Designing a minibinder against a VOC family protein

A tyrosine on a loop marks this binding site, offering both an aromatic ring to lean against and a hydroxyl for hydrogen bonding. It belongs to the target, a VOC family protein from Actinomycetes. All structures and binding effects described here are computed predictions, and none has been measured.

Target sequence: MTTGNPHSQSVIPRVFVREPAGFVTFLRDIFGAQGEFHDGRPADVVIGDSVIMVSGIEERGEFPAFLYIYVENADAAFHRALDAGAESLEEPADMFYGDRRAMIRDPFGNILQIAHRVV

Starting binder, 91 residues: MKKNKLSIEKDGDYLDVSVTNENGKYVFSHYLKVDADDDHAIIVLADMVVSAALLNGELDIENSEIMKKDEKILEVFEIIKDYLEEVKAAQ

The predicted pose of the binder on its target:
């Protein structure tokens, strides 16, 4: 993403992983993301109202992302992620600020906080 | 135990809220609009900062790099500091 803003989003996170097609599939399975990875260019992946760009590491070295992702049901998404190979860092819990939130390390090395609003 | 450092710097219309390790490598960085008035979003950001720092060691909150004269930076810093204290008290 160099110019323009096709989704009216002011900041577009960039994620670099060894297996980008697998990562996009993981995002679709766990978070209901939309998008597909094709060799030779980054993928624009939509999660809810946000877009992220997923690339392989050949364009830039691997470094983990840290994302806070809202879903319909944090417990369900957390368990789906574990079934898909993620590591539990913090089980779902009600946070004092009104989110029910879990934290995982995904199979690609990123840290993902998974939440839904309770209040 | 590795000590991570919080930095909050103004960058145009954004605050760059970041955590670096002892080698100066970023373990977290997020932009917050300087005119953000969403208290929930700022508290979520604090959870992310503290979580990132504590997963990679500890947060040396007293050695933070912040512009103490900037009212918004101080506000965000105090929210992060308070959240860190809440997390430590719950352990």
């Amino acid at each position: 993403m160099t110019t323009g803003n096709p989704h009216s989003q002011s900041v577009i996170p960039r994620v670099f992983v060894r297996e980008p097609a697998g990562f996009v599939t993981f995002l679709r399975d766990i978070f209901g993301a939309q998008g597909e990875f094709h060799d030779g260019r980054p993928a624009d992946v939509v999660i809810g109202d946000s877009v992220i760009m997923v690339s392989g590491i050949e364009e830039r070295g691997e470094f983990p992302a840290f994302l806070y992702i809202y879903v319909e049901n944090a417990d369900a998404a957390f368990h789906r992620a574990l079934d898909a190979g993620a590591e539990s860092l913090e089980e779902p819990a009600d946070m004092f600020y009104g989110d029910r939130r879990a934290m995982i390390r995904d199979p690609f090395g990123n840290i993902l906080q998974i939440a839904h609003r309770v209040v | 135990m590795k000590k991570n450092k919080l930095s909050i710097e103004k960058d145009g219309d954004y605050l760059d809220v970041s955590v670096t390790n002892e080698n100066g490598k970023y373990v977290f960085s997020h932009y917050l609009k300087v005119d953000a008035d969403d208290d929930h979003a700022i508290i979520v950001l604090a959870d992310m900062v503290v979580s990132a720092a504590l997963l990679n060691g500890e947060l040396d909150i007293e050695n933070s790099e912040i512009m103490k004269k900037d009212e918004k930076i101080l506000e965000v810093f105090e929210i992060i500091k308070d959240y860190l204290e809440e997390v430590k008290a719950a352990q």

That tyrosine is target Y97. The binder's first helix lies against it and runs across the target's strands, past Y68 and F66. Each design below is compared with the parent sequence, meaning the best so far, and substitutions always refer to the binder.

The first design combines Y14->W + F28->Y + D47->E. Binder Y14, in strand 2, has no lasting target contact, and F28, in strand 3, rests on target F66. D47, in helix 1, touches and hydrogen-bonds to target Y97 and forms a salt bridge with R101. How does binding respond?

Prediction: Binding is greatly impaired, and no reliable bound arrangement emerges. The longer glutamate may misplace the charge that aspartate presents to target R101, but the effects of the three substitutions cannot be separated.

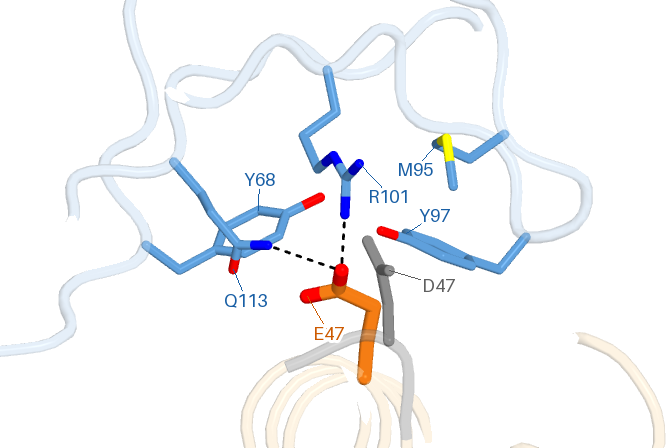
D47->E near target Y68, M95, Y97, R101 and Q113, with the old side chain gray, the new one orange and target residues blue. Dashes in these pictures mark polar contacts in a single prediction; the text follows the consensus of the predictions, so the two can differ.

Y14->M alone replaces that strand 2 tyrosine, which has no steady partner on the target. True or false: this design binds less tightly than the parent sequence?

Prediction: False; binding is roughly equal, and the parent sequence stays. Methionine finds no steady partner either, which probably explains the indifference.

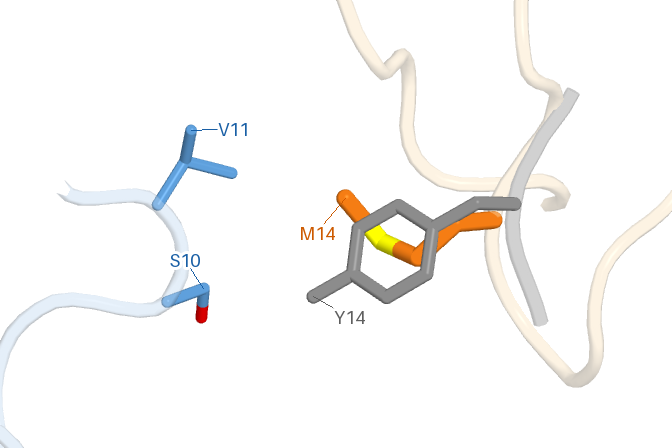
Y14->M with target S10 and V11.

Binder H40, in helix 1, hydrogen-bonds to target Y70, D99 and the backbone of Y97, while lying against Y97 and R117. Does H40->Y make a stronger or weaker binder?

Prediction: Weaker. The binder can no longer be placed with confidence. Tyrosine is longer and lacks histidine's ring nitrogens, so it probably cannot serve the same polar partners.

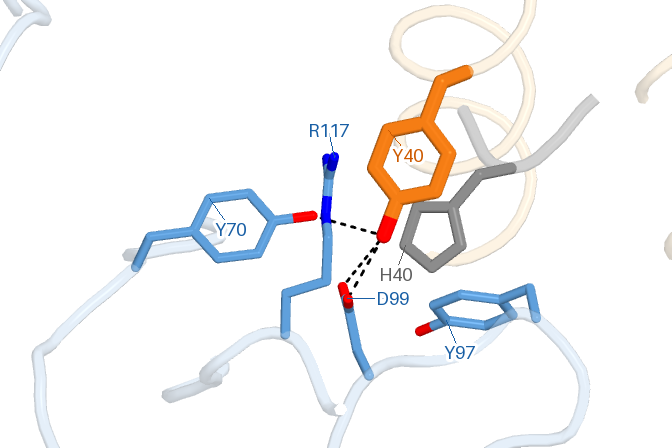
H40->Y with target Y70, Y97, D99 and R117.

Further along helix 1, M48 nestles against the rings of target F66 and Y68. Could M48->W cost the binder some of its grip?

Prediction: Yes, the grip loosens sharply, leaving no dependable model of the complex. A rigid indole is likely too bulky for a space that flexible methionine can bend into.

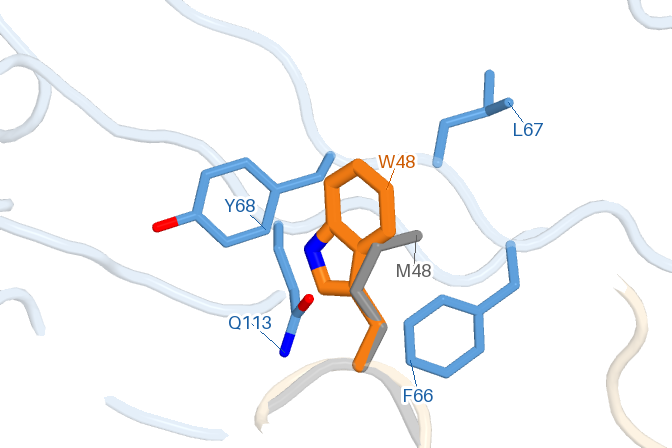
M48->W, laid onto the earlier design's pose, with target F66, L67, Y68 and Q113.

Within helix 1, I43 touches target F96 and Y97, V44 touches target Y68 and Y97, and M48 meets target F66 and Y68. What's the verdict on I43->Y + V44->Y + M48->L?

Prediction: Unfavourable, with weaker binding and an uncertain placement. Two added rings may crowd an already aromatic surface, although the leucine could also be responsible.

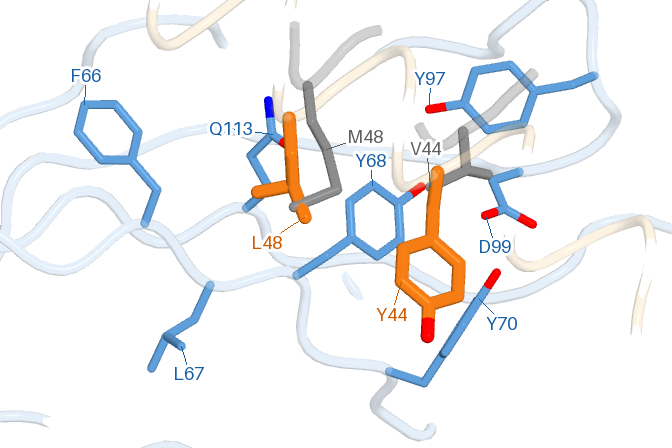
M48->L and V44->Y with target F66, L67, Y68, Y70, Y97, D99 and Q113.

M48->L by itself changes only the side chain lying on target F66 and Y68. How would you characterise its effect?

Prediction: Impaired binding, with no trustworthy docked position. Leucine is thus a setback even without the tyrosines. It is hydrophobic, but its shorter, branched shape may fit these rings less well.

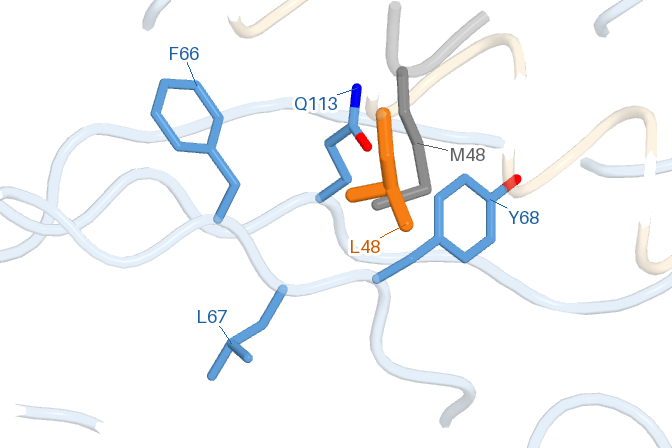
M48->L with target F66, L67, Y68 and Q113.

Binder S51, in helix 1, sits against target F66 and M103 and hydrogen-bonds to Q113. True or false: the S51->D design binds less tightly than the parent sequence?

Prediction: True, it binds less tightly, and its contacts cannot be read reliably. Burying a charge beside nonpolar side chains is probably costlier than burying serine's small hydroxyl.

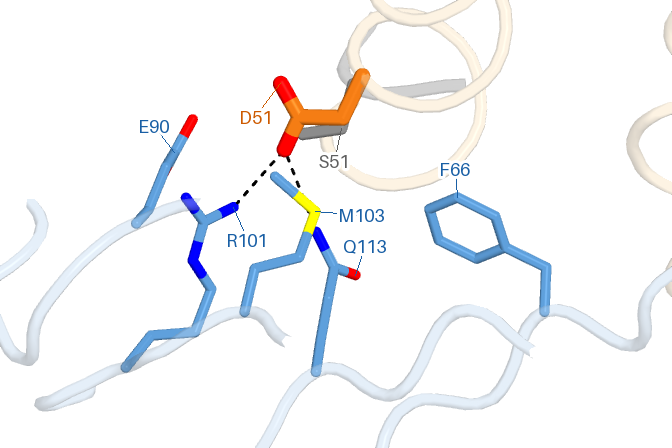
S51->D with target F66, E90, R101, M103 and Q113.

M48->V puts valine where methionine meets target F66 and Y68. Is this design a stronger or weaker binder than the parent sequence?

Prediction: Weaker, and the bound geometry is unresolved. Valine may be too short to reach the rings, and it is generally less comfortable in a helix.

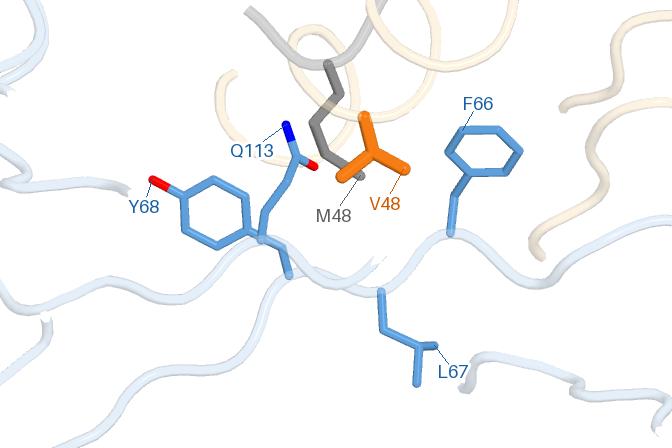
M48->V with target F66, L67, Y68 and Q113.

Binder L55, late in helix 1, covers target L89, M103 and I111. Could L55->N loosen the binder's hold?

Prediction: Yes, by a large margin, and no convincing complex forms. Asparagine is close to leucine in size, so the likely problem is a polar amide facing a patch of oily side chains.

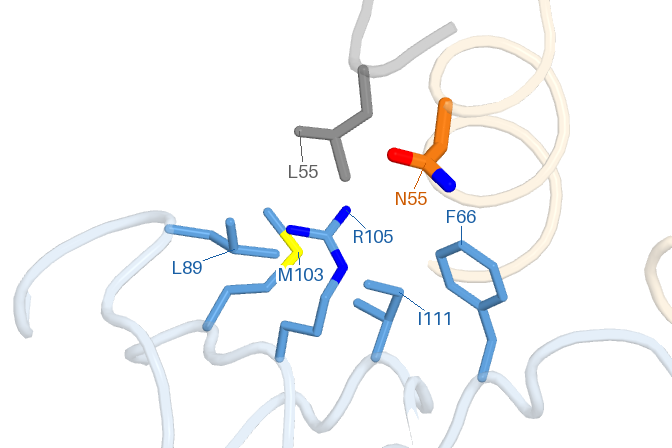
L55->N with target F66, L89, M103, R105 and I111.

In helix 2, binder E86 makes no consistent contact with the target. What's the verdict on the charge reversal E86->R?

Prediction: Favourable: binding improves greatly, and this design becomes the parent sequence. R86 lies against target F96, and binder D47 gains a hydrogen bond to target Q113. Arginine's long chain and flat, positive tip suit an aromatic ring, which may explain the gain.

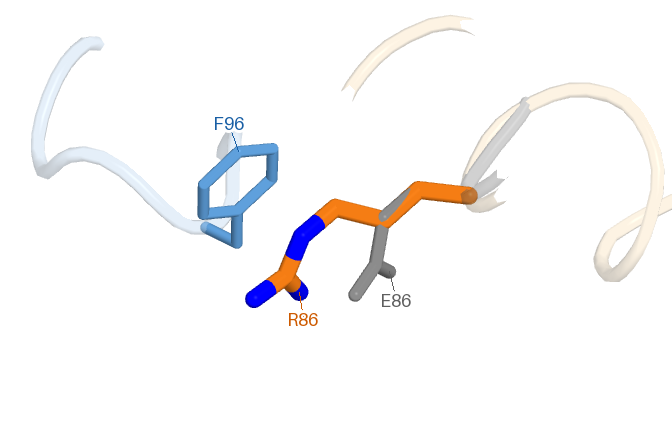
E86->R with target F96, the old binder laid onto the new pose.

Binder loop residues A36 and D38 only graze target S10, while L55 now rests on target L89 and I111. What does A36->V + D38->Q + L55->V do to binding?

Prediction: It is severely impaired, and the binder's position becomes doubtful. Valine at 55 may fall short of the hydrophobic patch, though the loop substitutions could contribute.

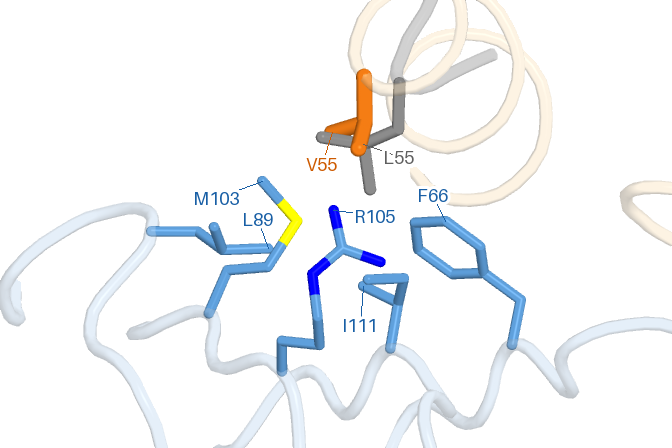
L55->V with target F66, L89, M103, R105 and I111.

Binder D16, in strand 2, forms salt bridges with target R14 and R60. L32, in strand 3, touches target S10, and V44 meets target Y68 and Y97. True or false: D16->S + L32->F + V44->I weakens binding?

Prediction: True, the design binds far less tightly. S16 and F32 keep no steady contacts, and I44 touches target Y68 and Y70, leaving Y97. Lost charge pairing and shifted helix packing are both plausible causes.

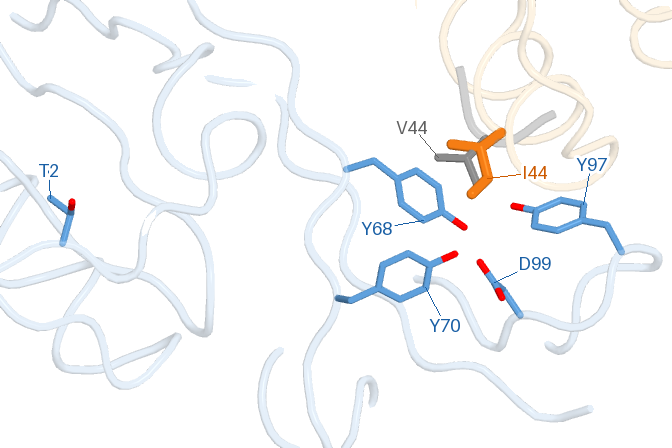
V44->I with target T2, Y68, Y70, Y97 and D99.

V44->M alone lengthens the helix 1 side chain that contacts target Y68 and Y97. Is the result stronger or weaker than the parent sequence?

Prediction: Much weaker. Like isoleucine, methionine keeps target Y68 but trades Y97 for Y70, and added packing between binder D47 and target R101 does not compensate. Compact valine may let the helix sit more snugly against the target's loop.

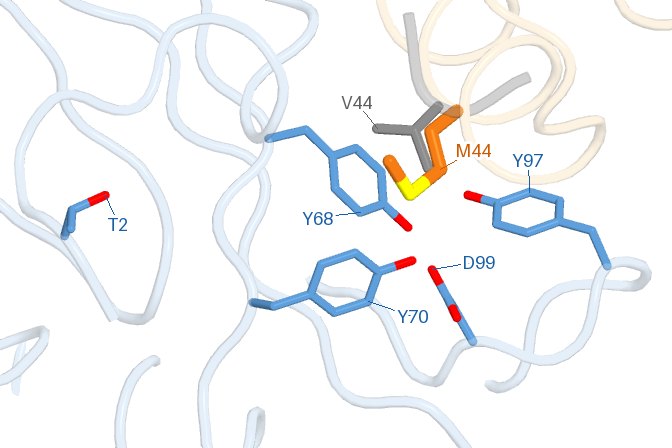
V44->M with target T2, Y68, Y70, Y97 and D99.

Binder S29, in strand 3, touches target F16 and hydrogen-bonds to R60. Binder S64, in a loop, and E75, in helix 2, have no regular target partners. Could S29->V + S64->A + E75->Q cost the binder some grip?

Prediction: No, the grip tightens, and all three substitutions join the parent sequence. V29 gives up the hydrogen bond but fits against target R14, F16, R60 and F63, while A64 and Q75 remain unengaged. Valine suits both a strand and aromatic neighbours, making it the likeliest contributor, although no design isolates it.

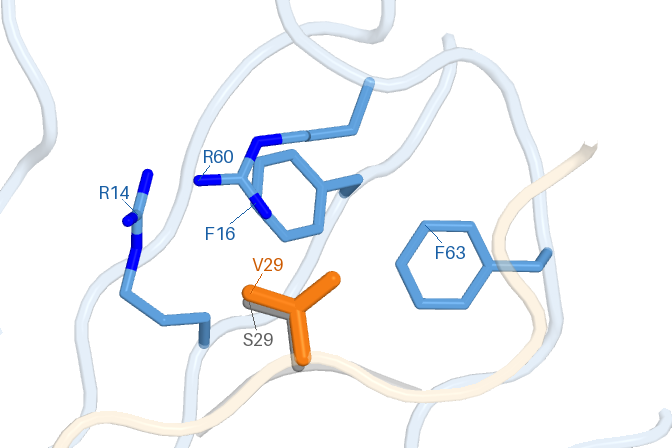
S29->V with target R14, F16, R60 and F63.

Binder L32 touches target S10, and loop residue D37 has no stable contact. H40 holds its hydrogen bonds to target Y70, D99 and the Y97 backbone, beside R117. What's the verdict on L32->H + D37->Q + H40->Q?

Prediction: Unfavourable, with far weaker binding. Q40 retains only the contact with target R117, and neither H32 nor Q37 engages steadily. Binder D47 gains packing against target Y97, but D16 loses its salt bridge to target R60, and binder Y26 parts from target R60 and F63. Losing the histidine network probably matters, though its share is uncertain.

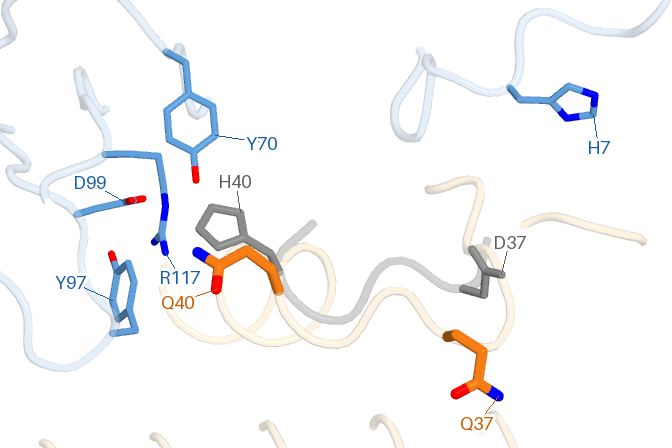
H40->Q and D37->Q with target H7, Y70, Y97, D99 and R117.

Binder V27, in strand 3, just brushes target F63. V44 lies on target Y68 and Y97, and M48 on target F66 and Y68. How does V27->L + V44->P + M48->Q fare?

Prediction: Binding is heavily impaired, with no credible placement on the target. Proline may distort helix 1, and glutamine brings polarity to an aromatic surface, but neither effect is tested alone.

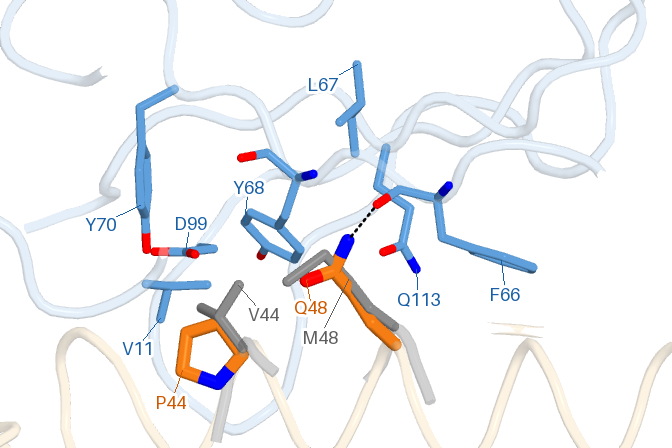
M48->Q and V44->P with target V11, F66, L67, Y68, Y70, D99 and Q113.

The best design overall carries S29->V + S64->A + E75->Q + E86->R and is predicted to bind far better than the starting binder.

Final sequence: MKKNKLSIEKDGDYLDVSVTNENGKYVFVHYLKVDADDDHAIIVLADMVVSAALLNGELDIENAEIMKKDEKILQVFEIIKDYLERVKAAQ

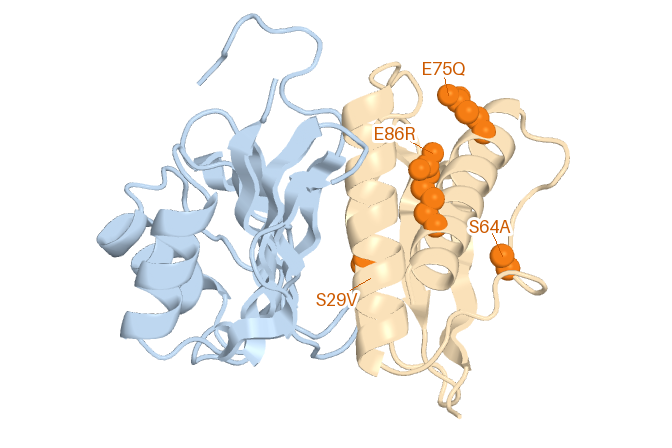
The whole final complex, with the target pale blue, the binder pale orange and side chains that differ from the start as orange spheres.

What does this target want from a binder? The predictions favor a helix with precisely placed polar groups: histidine at 40 for target Y70, D99 and the Y97 backbone, aspartate at 47 for target Y97, R101 and Q113, and a small, neutral serine at 51. Around these they favor hydrophobic side chains of particular shapes, with compact valine at 44, flexible methionine at 48 over target F66 and Y68, and leucine at 55 on target L89, M103 and I111.

Binder I43 and Y83 cover the target's F96 and Y97 loop, where arginine at 86 brings the clearest predicted gain. In strand 3, binder Y31 and K33 pair with the target backbone at I12 and S10, and valine at 29 appears helpful, while D16 on strand 2 supplies an acid for target R60. The predictions argue against replacing H40, enlarging V44, exchanging M48 for bulky or branched residues, putting an acid at 51 or making position 55 polar.